Designing an antibody Fv against a Lactobacillales phage replication protein

Target sequence: MAITVKKELFMLALVTEPNVRKAYEKANISNNTAYKWLNDKEFQSAFTQFKREMMRATTARLQSHTTNAVDVLSKIMVDENAPANARVQSVRTILEYAYKGIELEDISERVERLERNLINDD

Starting heavy (HC) and light (LC) variable domains, each numbered sequentially: VH: QVQLQESGAEVMKPGASVKISCKATGYTFTKYAMEWVKQRPGHGLEWIGEIDPDDGSAYYNEKFKGKATFTADTSSNTAYMQLSSLTSEDSAVYYCARFQFGNFYWGQGTTLTVSS VL: DIELTQSPATLSVTPGDSVSLSCRASQSVSDFLHWYQQKSHESPRLLIKYATQSISGIPSRFSGSGSGTDFTLSINSVETEDFGMYFCQQLYDDVLTFGGGTKLEIK

Modelled complex:
Amino acid sequence: MAITVKKELFMLALVTEPNVRKAYEKANISNNTAYKWLNDKEFQSAFTQFKREMMRATTARLQSHTTNAVDVLSKIMVDENAPANARVQSVRTILEYAYKGIELEDISERVERLERNLINDD
Amino acid sequence: QVQLQESGAEVMKPGASVKISCKATGYTFTKYAMEWVKQRPGHGLEWIGEIDPDDGSAYYNEKFKGKATFTADTSSNTAYMQLSSLTSEDSAVYYCARFQFGNFYWGQGTTLTVSS
Amino acid sequence: DIELTQSPATLSVTPGDSVSLSCRASQSVSDFLHWYQQKSHESPRLLIKYATQSISGIPSRFSGSGSGTDFTLSINSVETEDFGMYFCQQLYDDVLTFGGGTKLEIK
């Protein structure tokens, strides 16, 4: 089963619409076609990949806003005229998410190393 | 590597029909749709439609229904687009392209000239 | 049909300049917008997918931004090999459409 523009449109509709019926109506395909595709293993694999691509794009957009958010927090943190509770909360927020970022990078590097070793071992 | 080799340039008279071929190499032909795109100078790109080469099912942009017909030959890994009842408006470069998740892998293009 | 309007139609620059190319959709396409480069006598090449995602083998000087209706392709420090046509393309509804293109040319 080939990956087509229509199948990708149906995948998009499956993510954005509340149910399968509204999804295949939006993609302008029949009920029978929709369930044929949903039960196809190649379609299921492609849909998983499609959801990953969508999540990557959403993550990239969130990451672009993070720089502005850090700038705002940093300005509050160093502003001696800002309320003390706001300054403390800015420090806590920066430290908390910096640590979470380091943890995610460590996990990502470990996963990549394990995947490389499995490819090279045998 | 993916390669799409289209047939050579065509010069046709109004009212005729033409069949443009697109030979695919470097991937499993039946796993990806073949797309067709029209490009006229100064008019940009228009999506004509697609064919699923596995089952031969095709989808056409409404603007090209009755103008374009898609077929695929899995024994030669070749997709075809036939254009009927040619007019000067059909003069353009026609691309075949393989679709994969928002991505087109393009052929070199086929120039069609329709002149009286 | 979702219409994509690219501006400017032509952008004349000197190598080393940084530039931004605009693509505006007539209605929201969320993040489902892609950017292509087409050099003279060549087929289009994918530069950016899903508005912001980089493509393996594409120089890092190319980046995409935007969502919804307003999208930007940025080229940081244009090189001589970058001159050519640039198209945006959407796949959000039933009919796939392309923008009219921006020609990037040497000043």

All structures and binding effects described here are computed, not measured.

Trial 1. What does LC L91R/D94K, in CDR-L3, do to the starting design?

Prediction: The pair is neutral, so the start remains the working design. Arg91 keeps leucine's contact with target Val5, loses Leu9 and forms a salt bridge with Glu8. Lys94 gives up aspartate's salt bridge to target Lys6, so gain and loss may cancel.

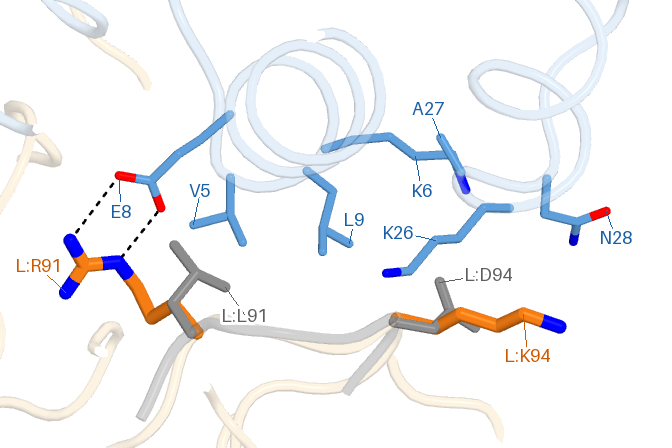
LC L91R/D94K near target Val5, Lys6 and Glu8, with old side chains gray, new ones orange and target residues blue. Only one of the repeated predictions is pictured each time, with dashes for its possible hydrogen bonds; the discussion ignores those that don't recur across predictions.

Trial 2. What is the effect of LC Y92F, in CDR-L3?

Prediction: This replacement is neutral and is not kept. The ring still lies against target Leu12 and now also meets Lys26, suggesting that the hydroxyl matters little in this pose.

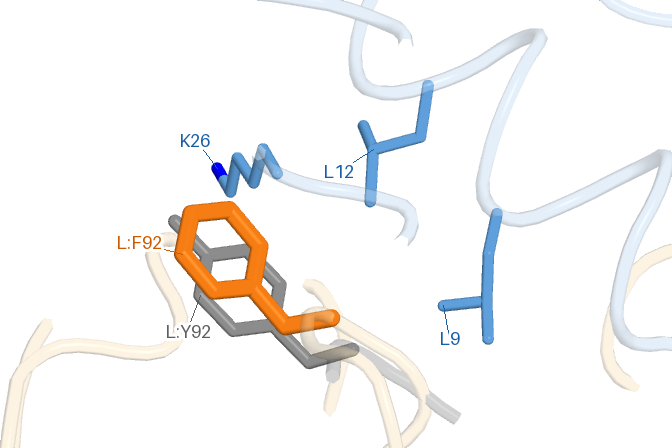
LC Y92F with target Leu9, Leu12 and Lys26.

Trial 3. What follows from HC Y32L/LC F32L, in the first CDR of each chain?

Prediction: The pair strongly stabilizes the complex and becomes the working design. HC residue 32 only grazes target Ala2 and Ile3, before and after. LC Phe32 lay against target Leu12, Phe50 and Met54, whereas Leu32 meets Leu9 in a shifted pose.

HC Phe101 gains target Glu53, HC Phe104 gains Val5, and LC Asp31 forms a salt bridge with Lys26, while HC Trp47 and Glu50 lose Val5. Smaller side chains may let the antibody settle differently, though neither replacement is tested alone.

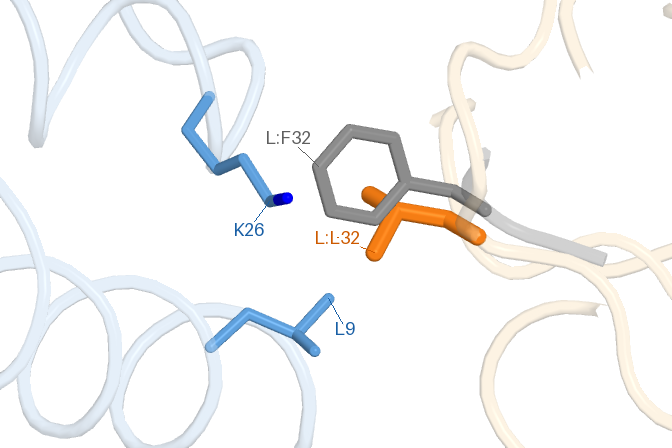
LC F32L with target Leu9 and Lys26, the old binder overlaid on the new pose.

Trial 4. How does HC D54K/LC D31N, in CDR-H2 and CDR-L1, compare?

Prediction: The pair is deleterious and is dropped. HC Lys54 turns a like-charge encounter with target Glu42 into a salt bridge, but loses aspartate's contact and backbone hydrogen bond with Met1. Uncharged LC Asn31 forfeits the salt bridge to target Lys26. These losses seem to outweigh the new charge pair.

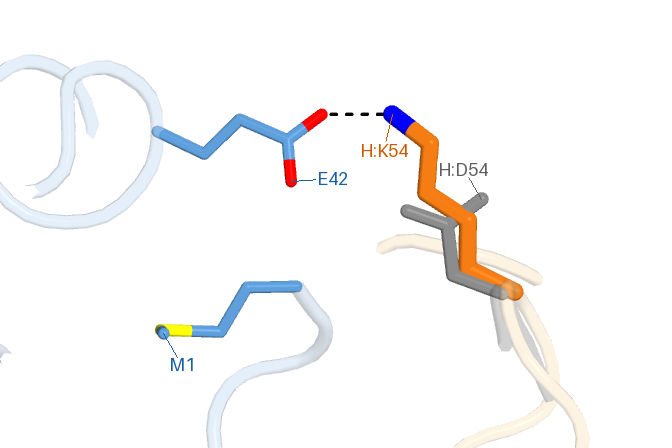
HC D54K with target Met1 and Glu42, the old binder overlaid on the new pose.

Trial 5. What happens with HC K31F/A33D, in CDR-H1?

Prediction: The complex is strongly destabilized, and the pair is rejected. Both original residues form backbone-to-backbone hydrogen bonds with target Ile3, and Ala33 also sits against Thr4. The variant cannot be placed reliably, so its contacts are unknown. A charge in alanine's snug position might disturb the backbone pairing, but the phenylalanine could also be responsible.

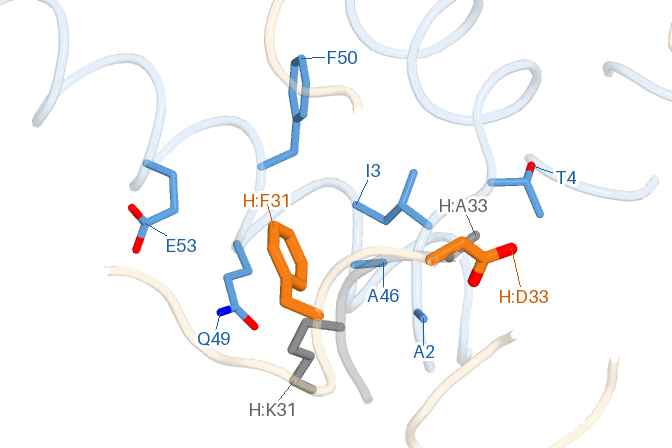
HC K31F/A33D with target residues including Ala2, Ile3 and Thr4.

Trial 6. What does HC G102K/LC D94H, in the third CDR of each chain, bring?

Prediction: It is strongly deleterious and is set aside. HC Gly102 hydrogen-bonds to target Glu8 through its backbone; Lys102 instead forms a salt bridge with Glu8 and touches Phe50. LC residue 94 moves from glancing contact with target Lys6 to contact with Asn28. The pose shifts, and although HC Glu50 gains hydrogen bonds, both CDR-H1 bonds to target Ile3 disappear. There may be no room for a side chain at HC position 102.

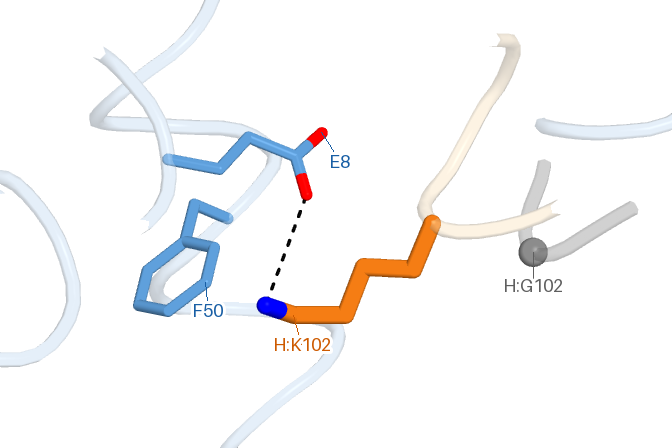
HC G102K with target Glu8 and Phe50, the old binder overlaid on the new pose.

Trial 7. What about HC G102Y on its own?

Prediction: Tyrosine strongly destabilizes the complex, so glycine stays. No dependable pose emerges to show what becomes of the bond to target Glu8. Together with the lysine result, this suggests that the loop needs glycine's small size or backbone flexibility.

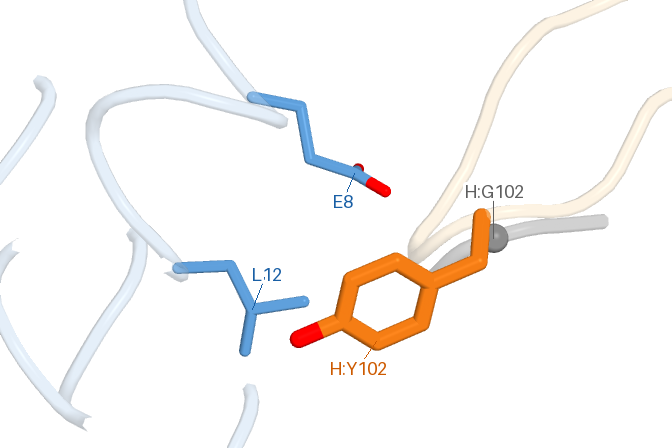
HC G102Y with target Glu8 and Leu12, the variant overlaid on the earlier pose.

Trial 8. How does LC D31H, in CDR-L1, fare?

Prediction: The replacement is deleterious and is discarded. Aspartate's salt bridge to target Lys26 vanishes, and histidine finds no consistent partner. As a lone change, it supports the inference that negative charge is useful here.

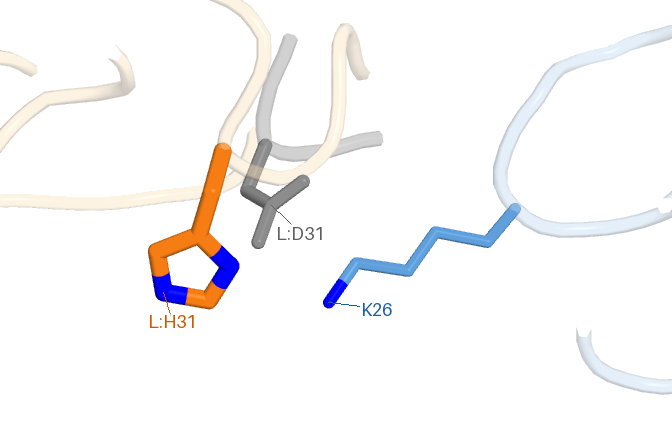
LC D31H with target Lys26.

Trial 9. What results from HC F101N/LC L91F, in CDR-H3 and CDR-L3?

Prediction: The pair is strongly deleterious, and the working design stands. HC Phe101 covers target Phe50, Glu53 and Met54 and bonds to Glu8 through its backbone, whereas Asn101 merely brushes Glu8. LC residue 91 makes only faint contact in either form. The pose shifts, losing the bonds to target Ile3 and the Lys26 salt bridge. A small polar side chain probably suits this largely hydrophobic patch poorly, though LC Phe91 may contribute.

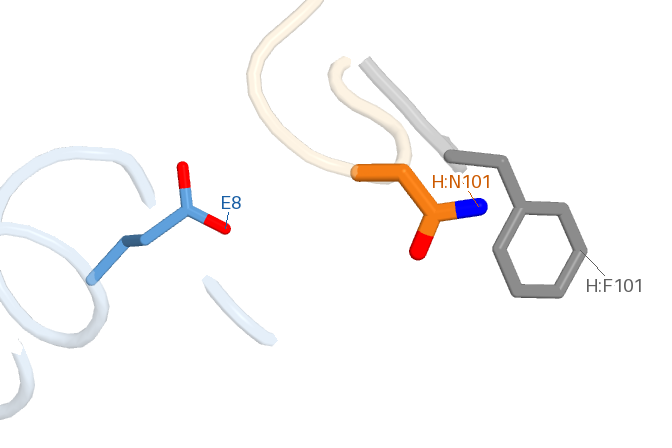
HC F101N with target Glu8, the old binder overlaid on the new pose.

Trial 10. What does HC F99I, in CDR-H3, change?

Prediction: It destabilizes the complex and is not adopted. Isoleucine touches target Val5 and Glu8 just as phenylalanine does, while HC Glu35 takes over from HC Phe104 against Val5. The contacts offer little explanation, although a flat ring may fit better than a branched chain.

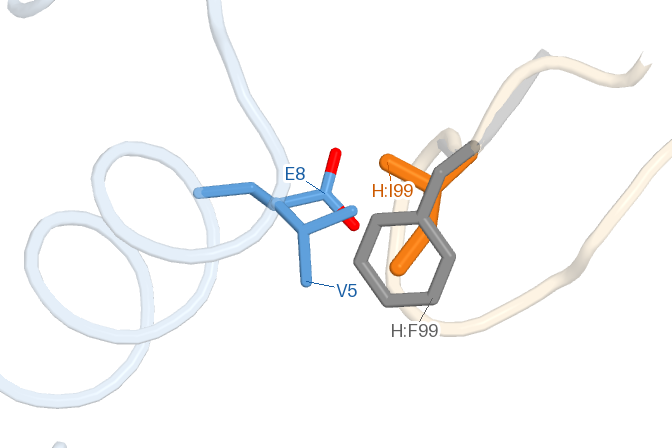
HC F99I with target Val5 and Glu8.

Trial 11. What is the outcome of HC T30W/E50D, in CDR-H1 and CDR-H2?

Prediction: This combination is deleterious and is left behind. HC residue 30 stays at the fringe, near target Ala2. HC Glu50 rests against target Thr4, but the shorter aspartate makes no lasting contact, so lost reach is a plausible cause.

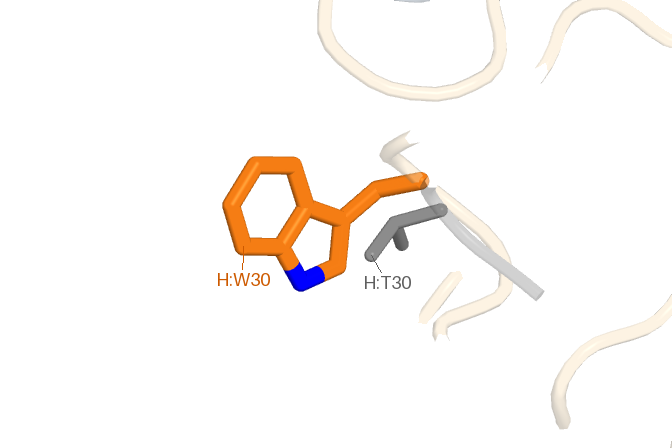
HC T30W, with no target residue close enough to be drawn.

Trial 12. How does HC F99L/LC L91I, in the two third CDRs, perform?

Prediction: The complex is strongly destabilized, so neither change is kept. HC Leu99 retains target Val5 and Glu8, and LC Ile91 meets Val5 and Leu9 more closely than leucine did. These contacts do not account for the decline, though HC position 99 again loses its ring.

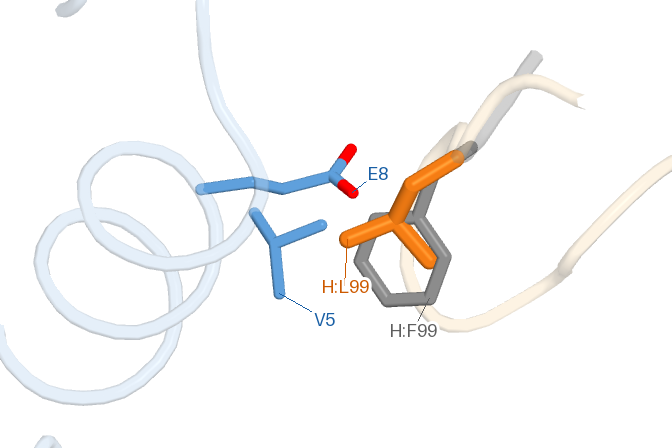
HC F99L with target Val5 and Glu8.

Trial 13. What comes of HC D54N/LC Y92G, in CDR-H2 and CDR-L3?

Prediction: The pair is deleterious and is rejected. HC Asn54 removes the like charge near target Glu42 but loses the hydrogen bond to Met1. LC Tyr92, in the working pose, lies against target Asn28 and hydrogen-bonds to it and to Lys6; glycine keeps only a backbone bond to Asn28. Either loss could matter.

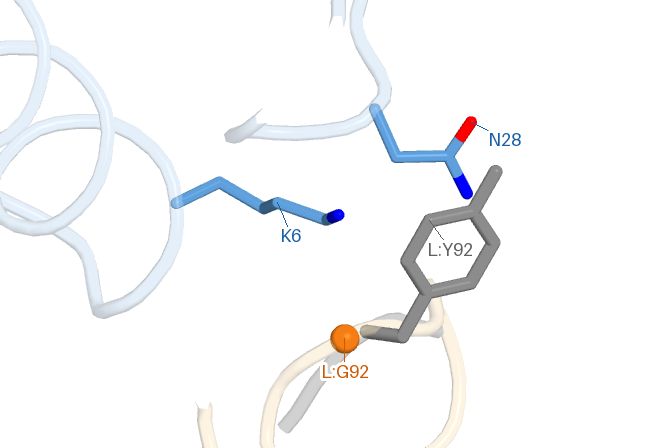
LC Y92G with target Lys6 and Asn28.

Trial 14. What does HC F101L, in CDR-H3, do?

Prediction: Leucine is beneficial, and this variant becomes the working design. It preserves the backbone bond to target Glu8 and the contacts with Phe50, Glu53 and Met54, while LC Ser54 gains a hydrogen bond to target Arg61. Unlike asparagine, leucine remains hydrophobic, and it may fit this helical surface more comfortably than a ring.

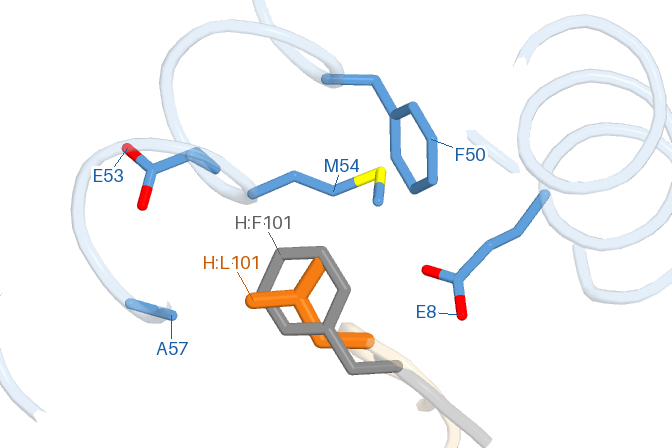
HC F101L with target Glu8, Phe50, Glu53 and Met54.

Trial 15. What is the effect of HC L32F/F99W, in CDR-H1 and CDR-H3?

Prediction: The pair destabilizes the complex and is not carried forward. HC Phe32 meets target Ile3, which leucine only skimmed. HC Trp99 keeps target Val5 and Glu8, adds Leu9 and hydrogen-bonds to Glu8. The added contacts leave the result unexplained, though the extra bulk may cause strain.

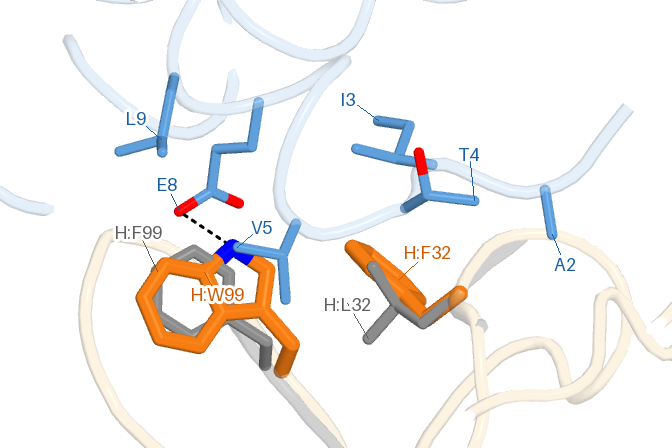
HC L32F/F99W with target Ile3, Val5, Glu8 and Leu9.

Trial 16. What happens with LC D31Y, in CDR-L1?

Prediction: It is strongly deleterious, and aspartate stays. Tyrosine abandons the salt bridge to target Lys26 for contact with Met54 and Arg61. In the shifted pose, CDR-H2 gains contacts, but HC Leu101 loses target Phe50, Glu53 and Met54. As with asparagine and histidine, the missing charge probably matters, here compounded by displacement of CDR-H3.

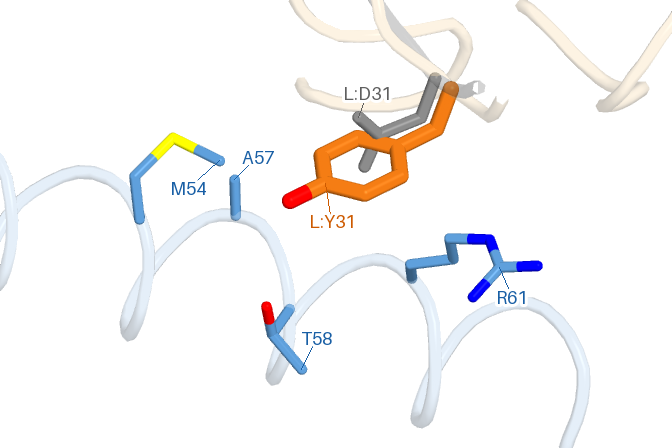
LC D31Y with target Met54 and Arg61, the old binder overlaid on the new pose.

The best design overall comes from trial 14 and carries HC Y32L/F101L and LC F32L. It is predicted to form a far more stable complex than the start, with a confidently modelled interface.

Final sequences: VH: QVQLQESGAEVMKPGASVKISCKATGYTFTKLAMEWVKQRPGHGLEWIGEIDPDDGSAYYNEKFKGKATFTADTSSNTAYMQLSSLTSEDSAVYYCARFQLGNFYWGQGTTLTVSS VL: DIELTQSPATLSVTPGDSVSLSCRASQSVSDLLHWYQQKSHESPRLLIKYATQSISGIPSRFSGSGSGTDFTLSINSVETEDFGMYFCQQLYDDVLTFGGGTKLEIK

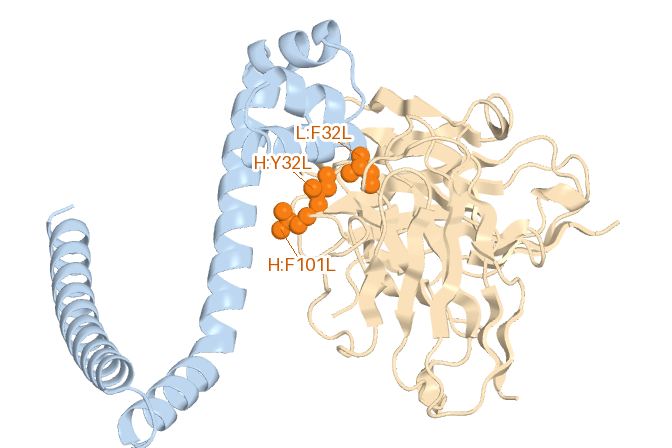
The final complex, with the target pale blue, the binder pale orange and side chains that differ from the start as orange spheres.

The predictions favor a binder that holds the target's N-terminal segment: backbone pairing from HC Lys31 and Ala33 to Ile3, HC Asp52 and Asp54 bonding to Ala2 and Met1, and HC Glu50 reaching Thr4. In CDR-H3, they favor phenylalanine at 99 against target Val5 and Glu8, leucine at 101 against Phe50, Glu53 and Met54, and glycine at 102 bonding to Glu8. The light chain is best served by aspartate at 31 for target Lys26 and by keeping Tyr92 beside Asn28. Leucine at position 32 of both chains is favored as a pair, with the LC residue meeting target Leu9.

The changes to avoid, by these predictions, are removing the charge at LC 31, adding bulk at HC 102, replacing HC Phe99 and, less certainly, making HC 101 polar. New salt bridges or extra contacts are not expected to help when they cost the binder its existing hold.